# Editing a minibinder against a bacterial pyridoxamine 5'-phosphate oxidase domain

Target sequence: MTLDPQVDHRLRTEQNLWLATVRPNGTPHLVAIWFVWVAEKIYLCTGGDSVKVRNLTQNPQVSLALEDGTRPIVIEGLARPIDHPPAAVVDEFQRKYAWNIAGDDTYTQVIEIEPKRIRA

Starting binder, 75 residues: SYEEEVDSLIKQVDALQKRLGKRVSKKTRNRIKALKRMFKAVKAALKAAETEEDKQEAVEHKNMLRKQLLKLQKQ

Predicted starting complex, target first:
Amino acid sequence: MTLDPQVDHRLRTEQNLWLATVRPNGTPHLVAIWFVWVAEKIYLCTGGDSVKVRNLTQNPQVSLALEDGTRPIVIEGLARPIDHPPAAVVDEFQRKYAWNIAGDDTYTQVIEIEPKRIRA
Amino acid sequence: SYEEEVDSLIKQVDALQKRLGKRVSKKTRNRIKALKRMFKAVKAALKAAETEEDKQEAVEHKNMLRKQLLKLQKQ
Repeated sequence: MTLDPQVDHRLRTEQNLWLATVRPNGTPHLVAIWFVWVAEKIYLCTGGDSVKVRNLTQNPQVSLALEDGTRPIVIEGLARPIDHPPAAVVDEFQRKYAWNIAGDDTYTQVIEIEPKRIRA
Repeated sequence: SYEEEVDSLIKQVDALQKRLGKRVSKKTRNRIKALKRMFKAVKAALKAAETEEDKQEAVEHKNMLRKQLLKLQKQ
């Protein structure tokens, strides 16, 4: 399905994303995080023992929002940990944030999020 | 405290922004502005944390942002 070019552009350029995950007891968890948009999926890189990773491992349903509530983009999707991010994902983190995630000893878990619905 | 550390980091972002000004690309200036907003979000998360796990999540985020600030400060 073809994505609105304005939405694609904002996902490539805007720096910060809010990520909502569901705790084991059903309560929400919300954090700000950096992200990249590659091949119509969202990728995050974070600590492998973090609350967000434990939440999404147990319940893969996530909600995401860009920062600007006056121009909202909300994404609902399914998240999963992956071990070997595509080279394009590594390259996009380097382009967008000057961050070599492949060489990072601390933030070693990449999360792949497949959007199921994008509301703009 | 962690909140005091974040306040210090925000001051460092402000100093970096002033030092670099327009000598860097628009992309870099936007990165610096976004970094400041993220430090403010971390401070709010530290204030709102009710569990040690939530607190450690915010600390992890603070540390990641600090690494990015260090990279920008070297430019």

The target is a bacterial pyridoxamine 5'-phosphate oxidase N-terminal domain-containing protein. Its site spans strands (including R23, H29 and V31 to I33), helices (including V51, K52 and Y97) and loops (including Q15, N16, W34, E67, W99 and Y107). The starting binder cannot be placed on it with confidence. All structures and outcomes here are computed predictions, not laboratory measurements.

Variant 1. M38Y in the binder's second helix comes with N63W and K67S in its third, all at positions whose starting contacts are unknown. Together, the edits are predicted to compromise affinity for the target. The binder still has no reliable placement, so contacts cannot explain the drop, and the start remains the running best.

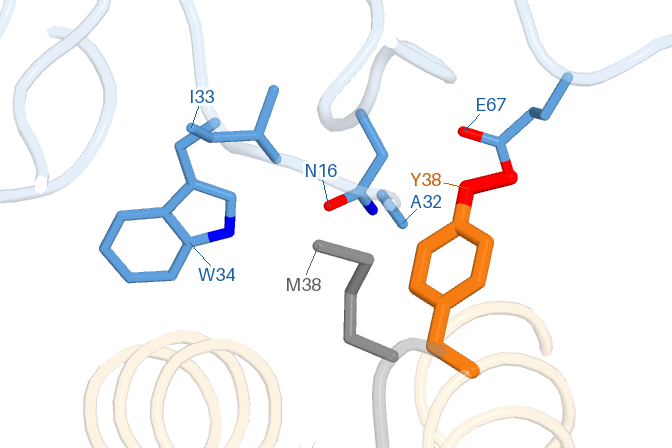
Binder edit M38Y, with the old side chain in gray, the new one in orange, and target N16, A32, I33, W34 and E67 in blue. Each close-up shows one of several predicted models, with close polar atoms joined by dashes; the text follows the consensus of the predictions, so the two can differ.

Variant 2. H61I replaces a third-helix histidine that has no known partner. With this edit, the binder is expected to bind far more tightly. It now takes a definite position, with I61 against target V31. Perhaps the histidine ring fits poorly beside this strand, where isoleucine can settle. H61I is carried forward.

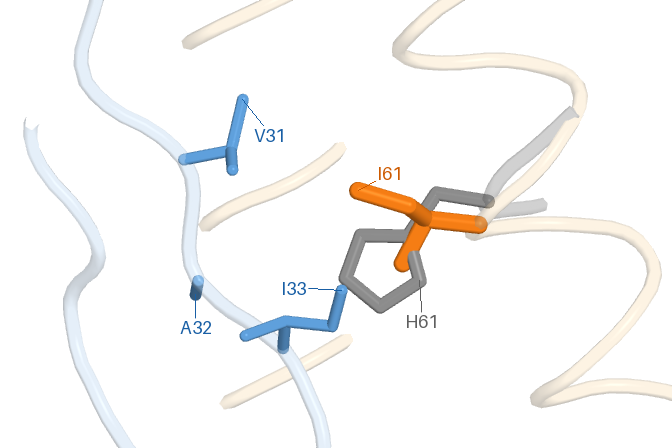
H61I beside target V31, A32 and I33.

Variant 3. E57I changes a third-helix glutamate that rests against target H29, S50 and V51, hydrogen-bonds to the backbone of V51 and K52, and forms a salt bridge with K52. The variant is predicted to be a far worse binder than the running best. Its placement becomes uncertain, probably because isoleucine offers neither the charge nor the hydrogen bonds.

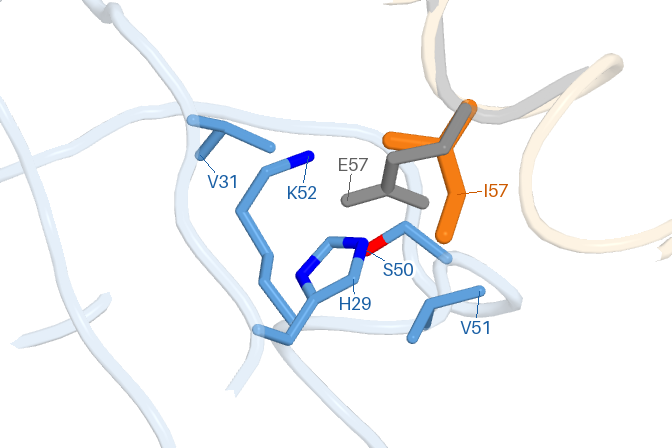
E57I laid onto the earlier pose, with target H29, S50, V51 and K52.

Variant 4. E57S, E60N and K71R all alter the third helix. Binder E57 holds target V51 and K52, binder E60 reaches target T46, G47, K52 and Y107, and binder K71 hydrogen-bonds to the backbone of target A98. Carrying these edits, the binder is severely impaired in predicted binding. No dependable pose remains. Losing both salt bridges to target K52 is a plausible cause, though the edits cannot be separated.

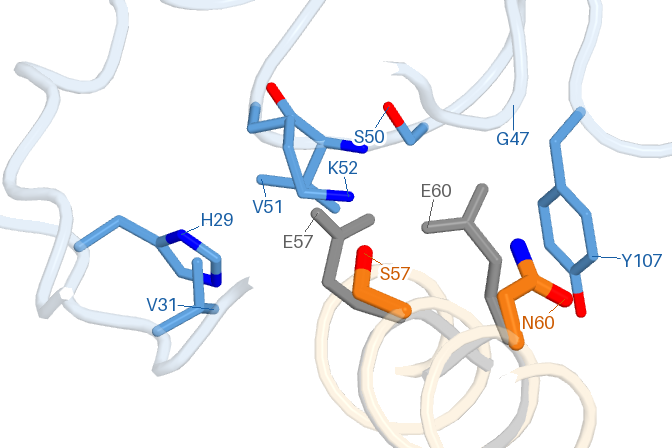
E57S and E60N laid onto the earlier pose, with target G47, V51, K52 and Y107.

Variant 5. M64F edits a third-helix methionine lying among target W34, W99 and Y107. For this variant, predicted affinity rises relative to the running best. F64 keeps the same partners, and its rigid ring probably suits these aromatic neighbors better than a flexible chain does. The gain comes even though binder L35 eases away from target W34 and binder E60 loses its hydrogen bond to target T46. M64F joins H61I in the running best.

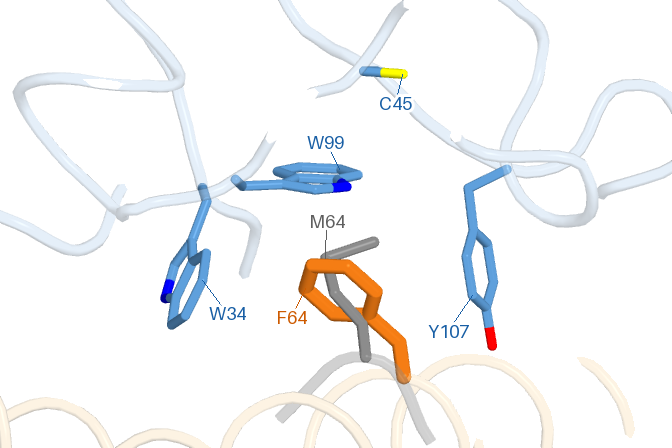
M64F among target W34, W99 and Y107.

Variant 6. L35A shortens a second-helix leucine that now only grazes target W34. The modelled interface is likely far worse than that of the running best. A35 makes no lasting contact with the target. So faint a lost contact hardly explains the drop, although leucine's bulk may also support neighboring binder side chains.

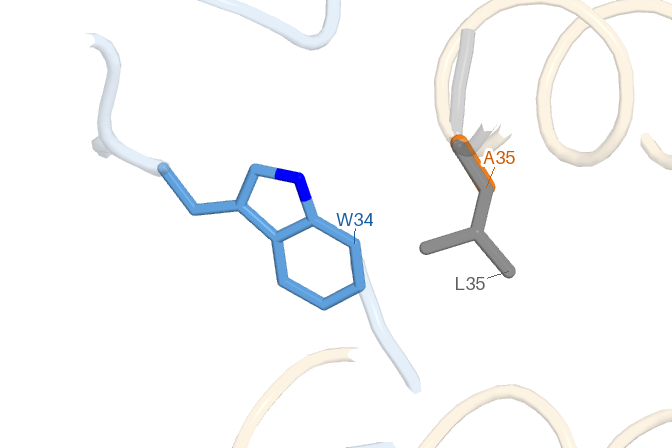
L35A beside target W34.

Variant 7. E57Y replaces the glutamate bonded to target V51 and K52 with tyrosine. The edit is predicted to compromise affinity severely. The binder no longer docks convincingly, presumably because a bulky neutral ring cannot stand in for a carboxylate that meets both backbone and lysine.

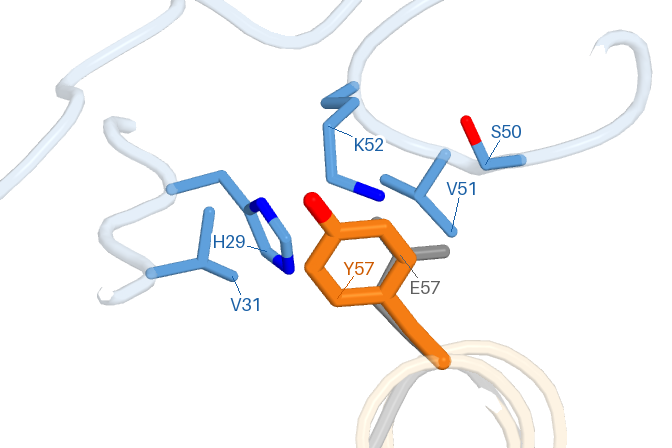
E57Y laid onto the earlier pose, with target H29, S50, V51 and K52.

Variant 8. M38R changes a second-helix methionine nestled against target N16, A32, I33 and W34. With M38R, the binder is expected to bind far less tightly. It has no settled position, which suggests that this close, largely nonpolar patch cannot accommodate a longer, charged side chain.

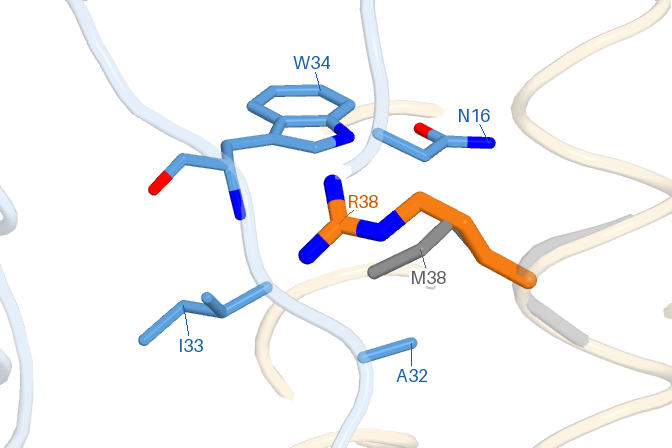
M38R laid onto the earlier pose, with target N16, A32, I33 and W34.

Variant 9. K27H, E57R and Q68K come together. Binder K27, in the second helix, sits near the like-charged target R95. In the third, binder E57 pairs with target K52 and binder Q68 leans on target W34. The variant is predicted to be a far worse binder than the running best, and its pose is unresolved. Arginine at binder position 57 would probably repel target K52, though the other edits may contribute.

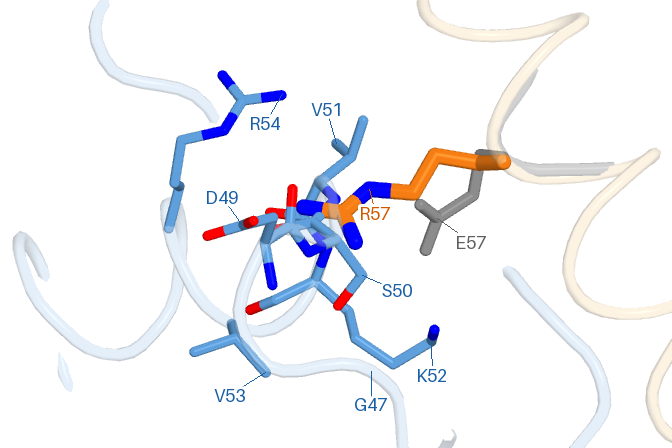
E57R laid onto the earlier pose, with target S50, V51, K52 and R54.

Variant 10. M38W puts tryptophan in place of the methionine touching target N16 and A32 to W34. Carrying it, the binder is greatly impaired in computed binding, and no clear docking emerges. Tryptophan is largely nonpolar yet fares like arginine, so size and shape probably matter here.

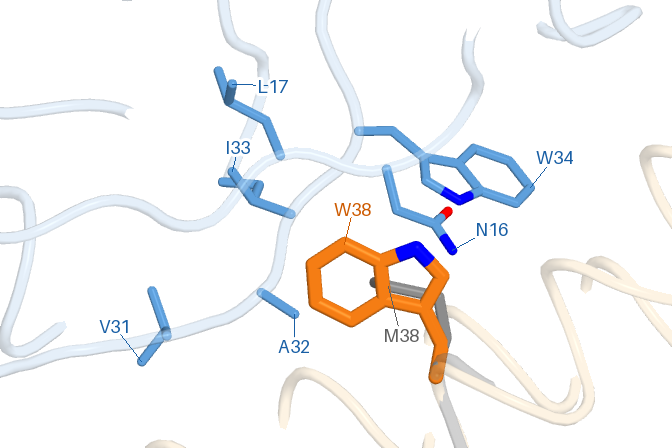
M38W laid onto the earlier pose, with target N16, A32, I33 and W34.

Variant 11. A34N enlarges a second-helix alanine that touches target Q15 and hydrogen-bonds through its backbone to target N16. Predicted affinity falls relative to the running best. N34 still meets Q15 and bonds to N16, but binder R31 loses its packing and hydrogen bond with target Y97. That rearrangement may cost more than new contacts with target W34, R95 and A98 return.

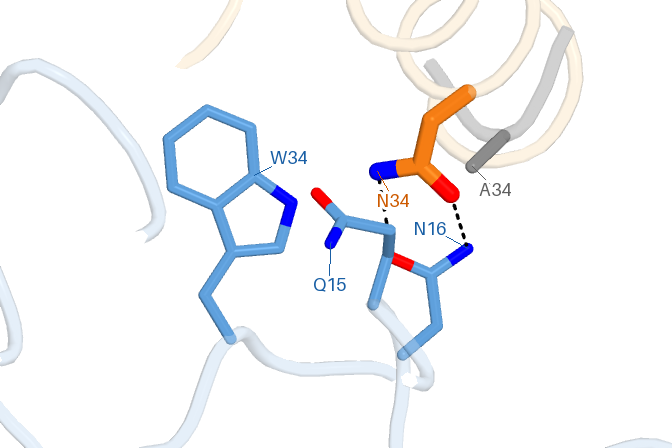
A34N beside target Q15, N16 and W34.

Variant 12. A34P changes the same alanine, next to target Q15 and N16, to proline. The modelled interface is likely about equal to that of the running best. P34 preserves both contacts, although binder E60 loses its salt bridge to target K52. A compact nonpolar residue seems sufficient here. The running best keeps alanine.

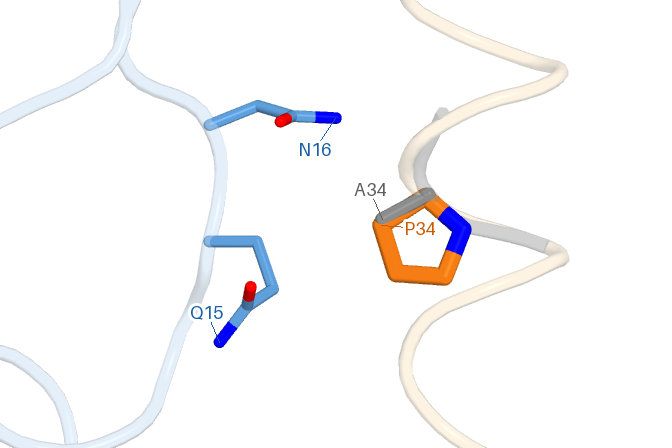
A34P beside target Q15 and N16.

Variant 13. D54I, I61V and N63L alter third-helix residues that respectively form a salt bridge with target R23, rest on target V31 and brush target Y107. The combination is predicted to compromise affinity heavily, leaving the binder without a trustworthy placement. The missing charge pair or the shorter side chain at binder position 61 could be responsible, but neither is tested alone.

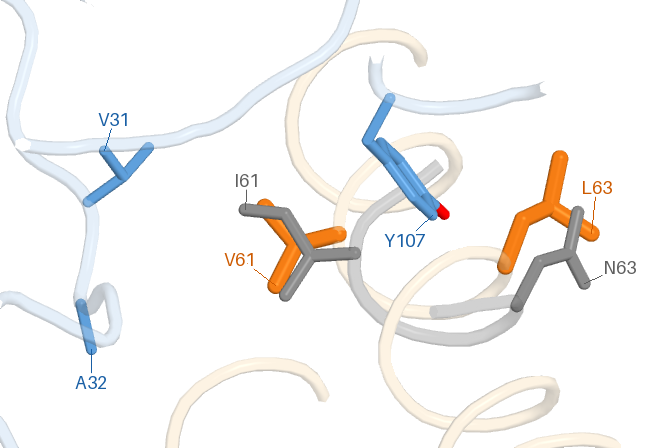
I61V and N63L with target V31, A32 and Y107.

Variant 14. I61V, N63H and F64L change the isoleucine on target V31, the asparagine skimming target Y107, and the phenylalanine among target W34, W99 and Y107. With these edits, the binder is expected to bind far less tightly. Its position is again undefined. Trimming two packing side chains at once may loosen the fit, though no single edit can be blamed.

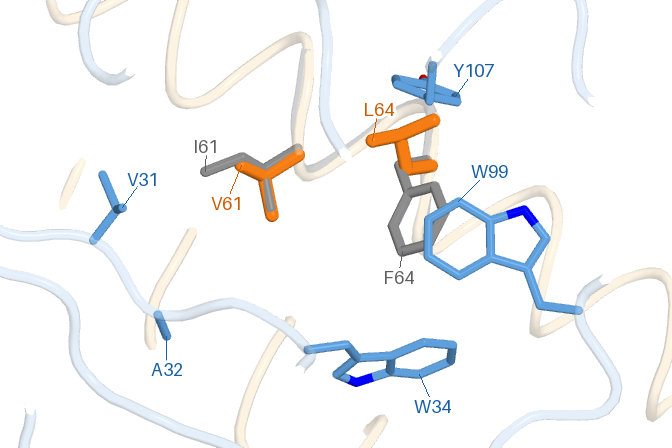
F64L and I61V laid onto the earlier pose, with target V31, W34, W99 and Y107.

Variant 15. K27R, L35F and I61E replace the lysine near target R95, the leucine grazing target W34 and the isoleucine on target V31. The variant is predicted to be a better binder than the running best. F35 lies against target W34, E61 hydrogen-bonds to target Y107 through both side chain and backbone, and R27 has no consistent partner. Binder E57 gains a hydrogen bond to target H29, binder R31 moves from target Y97 to Q15, and binder E53 leaves target V51. Aromatic packing and new hydrogen bonds may both help, but the credit cannot be divided. All three edits are carried forward.

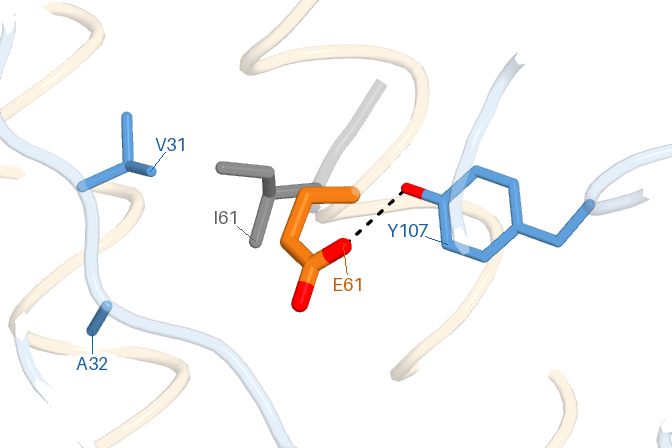
I61E with target V31, A32 and Y107.

Variant 16. R37M replaces a second-helix arginine that forms a salt bridge with target E67. Carrying R37M, the binder is impaired in predicted binding relative to the running best. Methionine still touches target E67, but simple packing apparently cannot replace the attraction between opposite charges. Binder R31 also loses contact with target Q15.

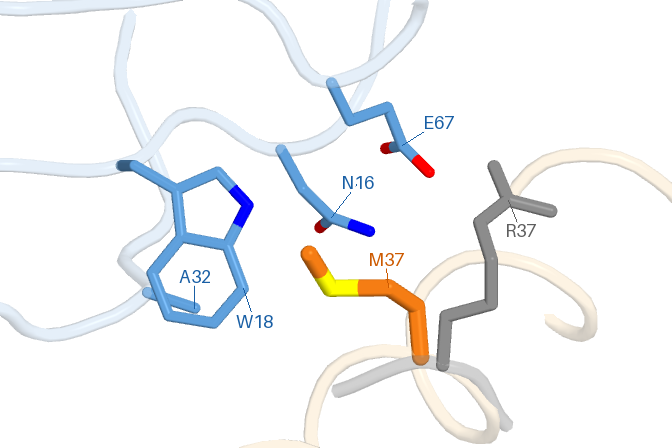
R37M with target N16, W18, A32 and E67.

Variant 17. Q68W enlarges the third-helix glutamine resting on target W34. Predicted affinity stays about level. W68 touches target W34 and W99 and hydrogen-bonds to the backbone of target Y97. The contacts do not explain why this wider reach brings no gain, and the running best keeps glutamine.

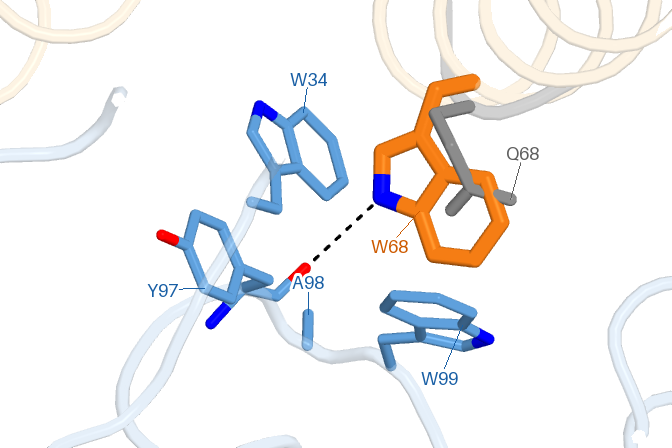
Q68W with target W34, Y97, A98 and W99.

The overall best is variant 15, which differs from the start by K27R, L35F, H61E and M64F. It is predicted to bind far better than the start, with a confidently modelled interface.

Final sequence: SYEEEVDSLIKQVDALQKRLGKRVSKRTRNRIKAFKRMFKAVKAALKAAETEEDKQEAVEEKNFLRKQLLKLQKQ

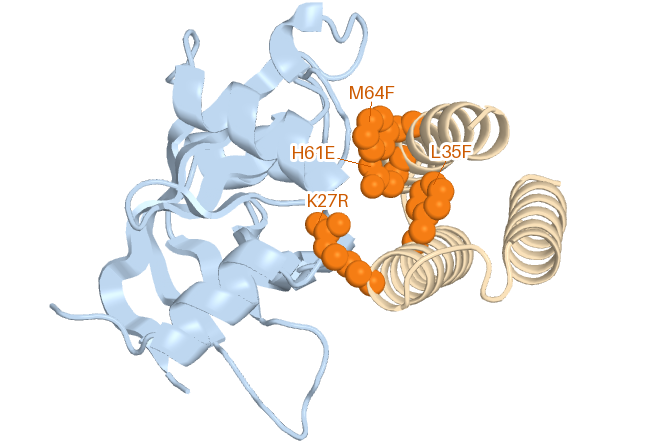
The final complex, with the target in pale blue, the binder in pale orange and side chains that differ from the start as orange spheres.

For this target, the predictions favor two binder helices presenting a nonpolar center with charged partners around it. In the center, they favor phenylalanine at binder position 64 against target W34, W99 and Y107, and methionine at 38 against target A32 to W34. Binder position 35 appears to need bulk, either leucine or phenylalanine, while 34 suits compact alanine or proline.

Around that center, the predictions favor glutamate at binder position 57 for target K52 and its neighboring backbone, and arginine at 37 for target E67. Binder D54 and K67 pair with target R23 and D105, though neither is tested alone. Binder position 61 can use isoleucine against target V31 or, alongside K27R and L35F, glutamate bonded to target Y107.

The binder changes to avoid, on these predictions, are removing the charge at 57 or 37, crowding 38 with arginine or tryptophan, shrinking 35 to alanine, and placing asparagine at 34 or histidine at 61.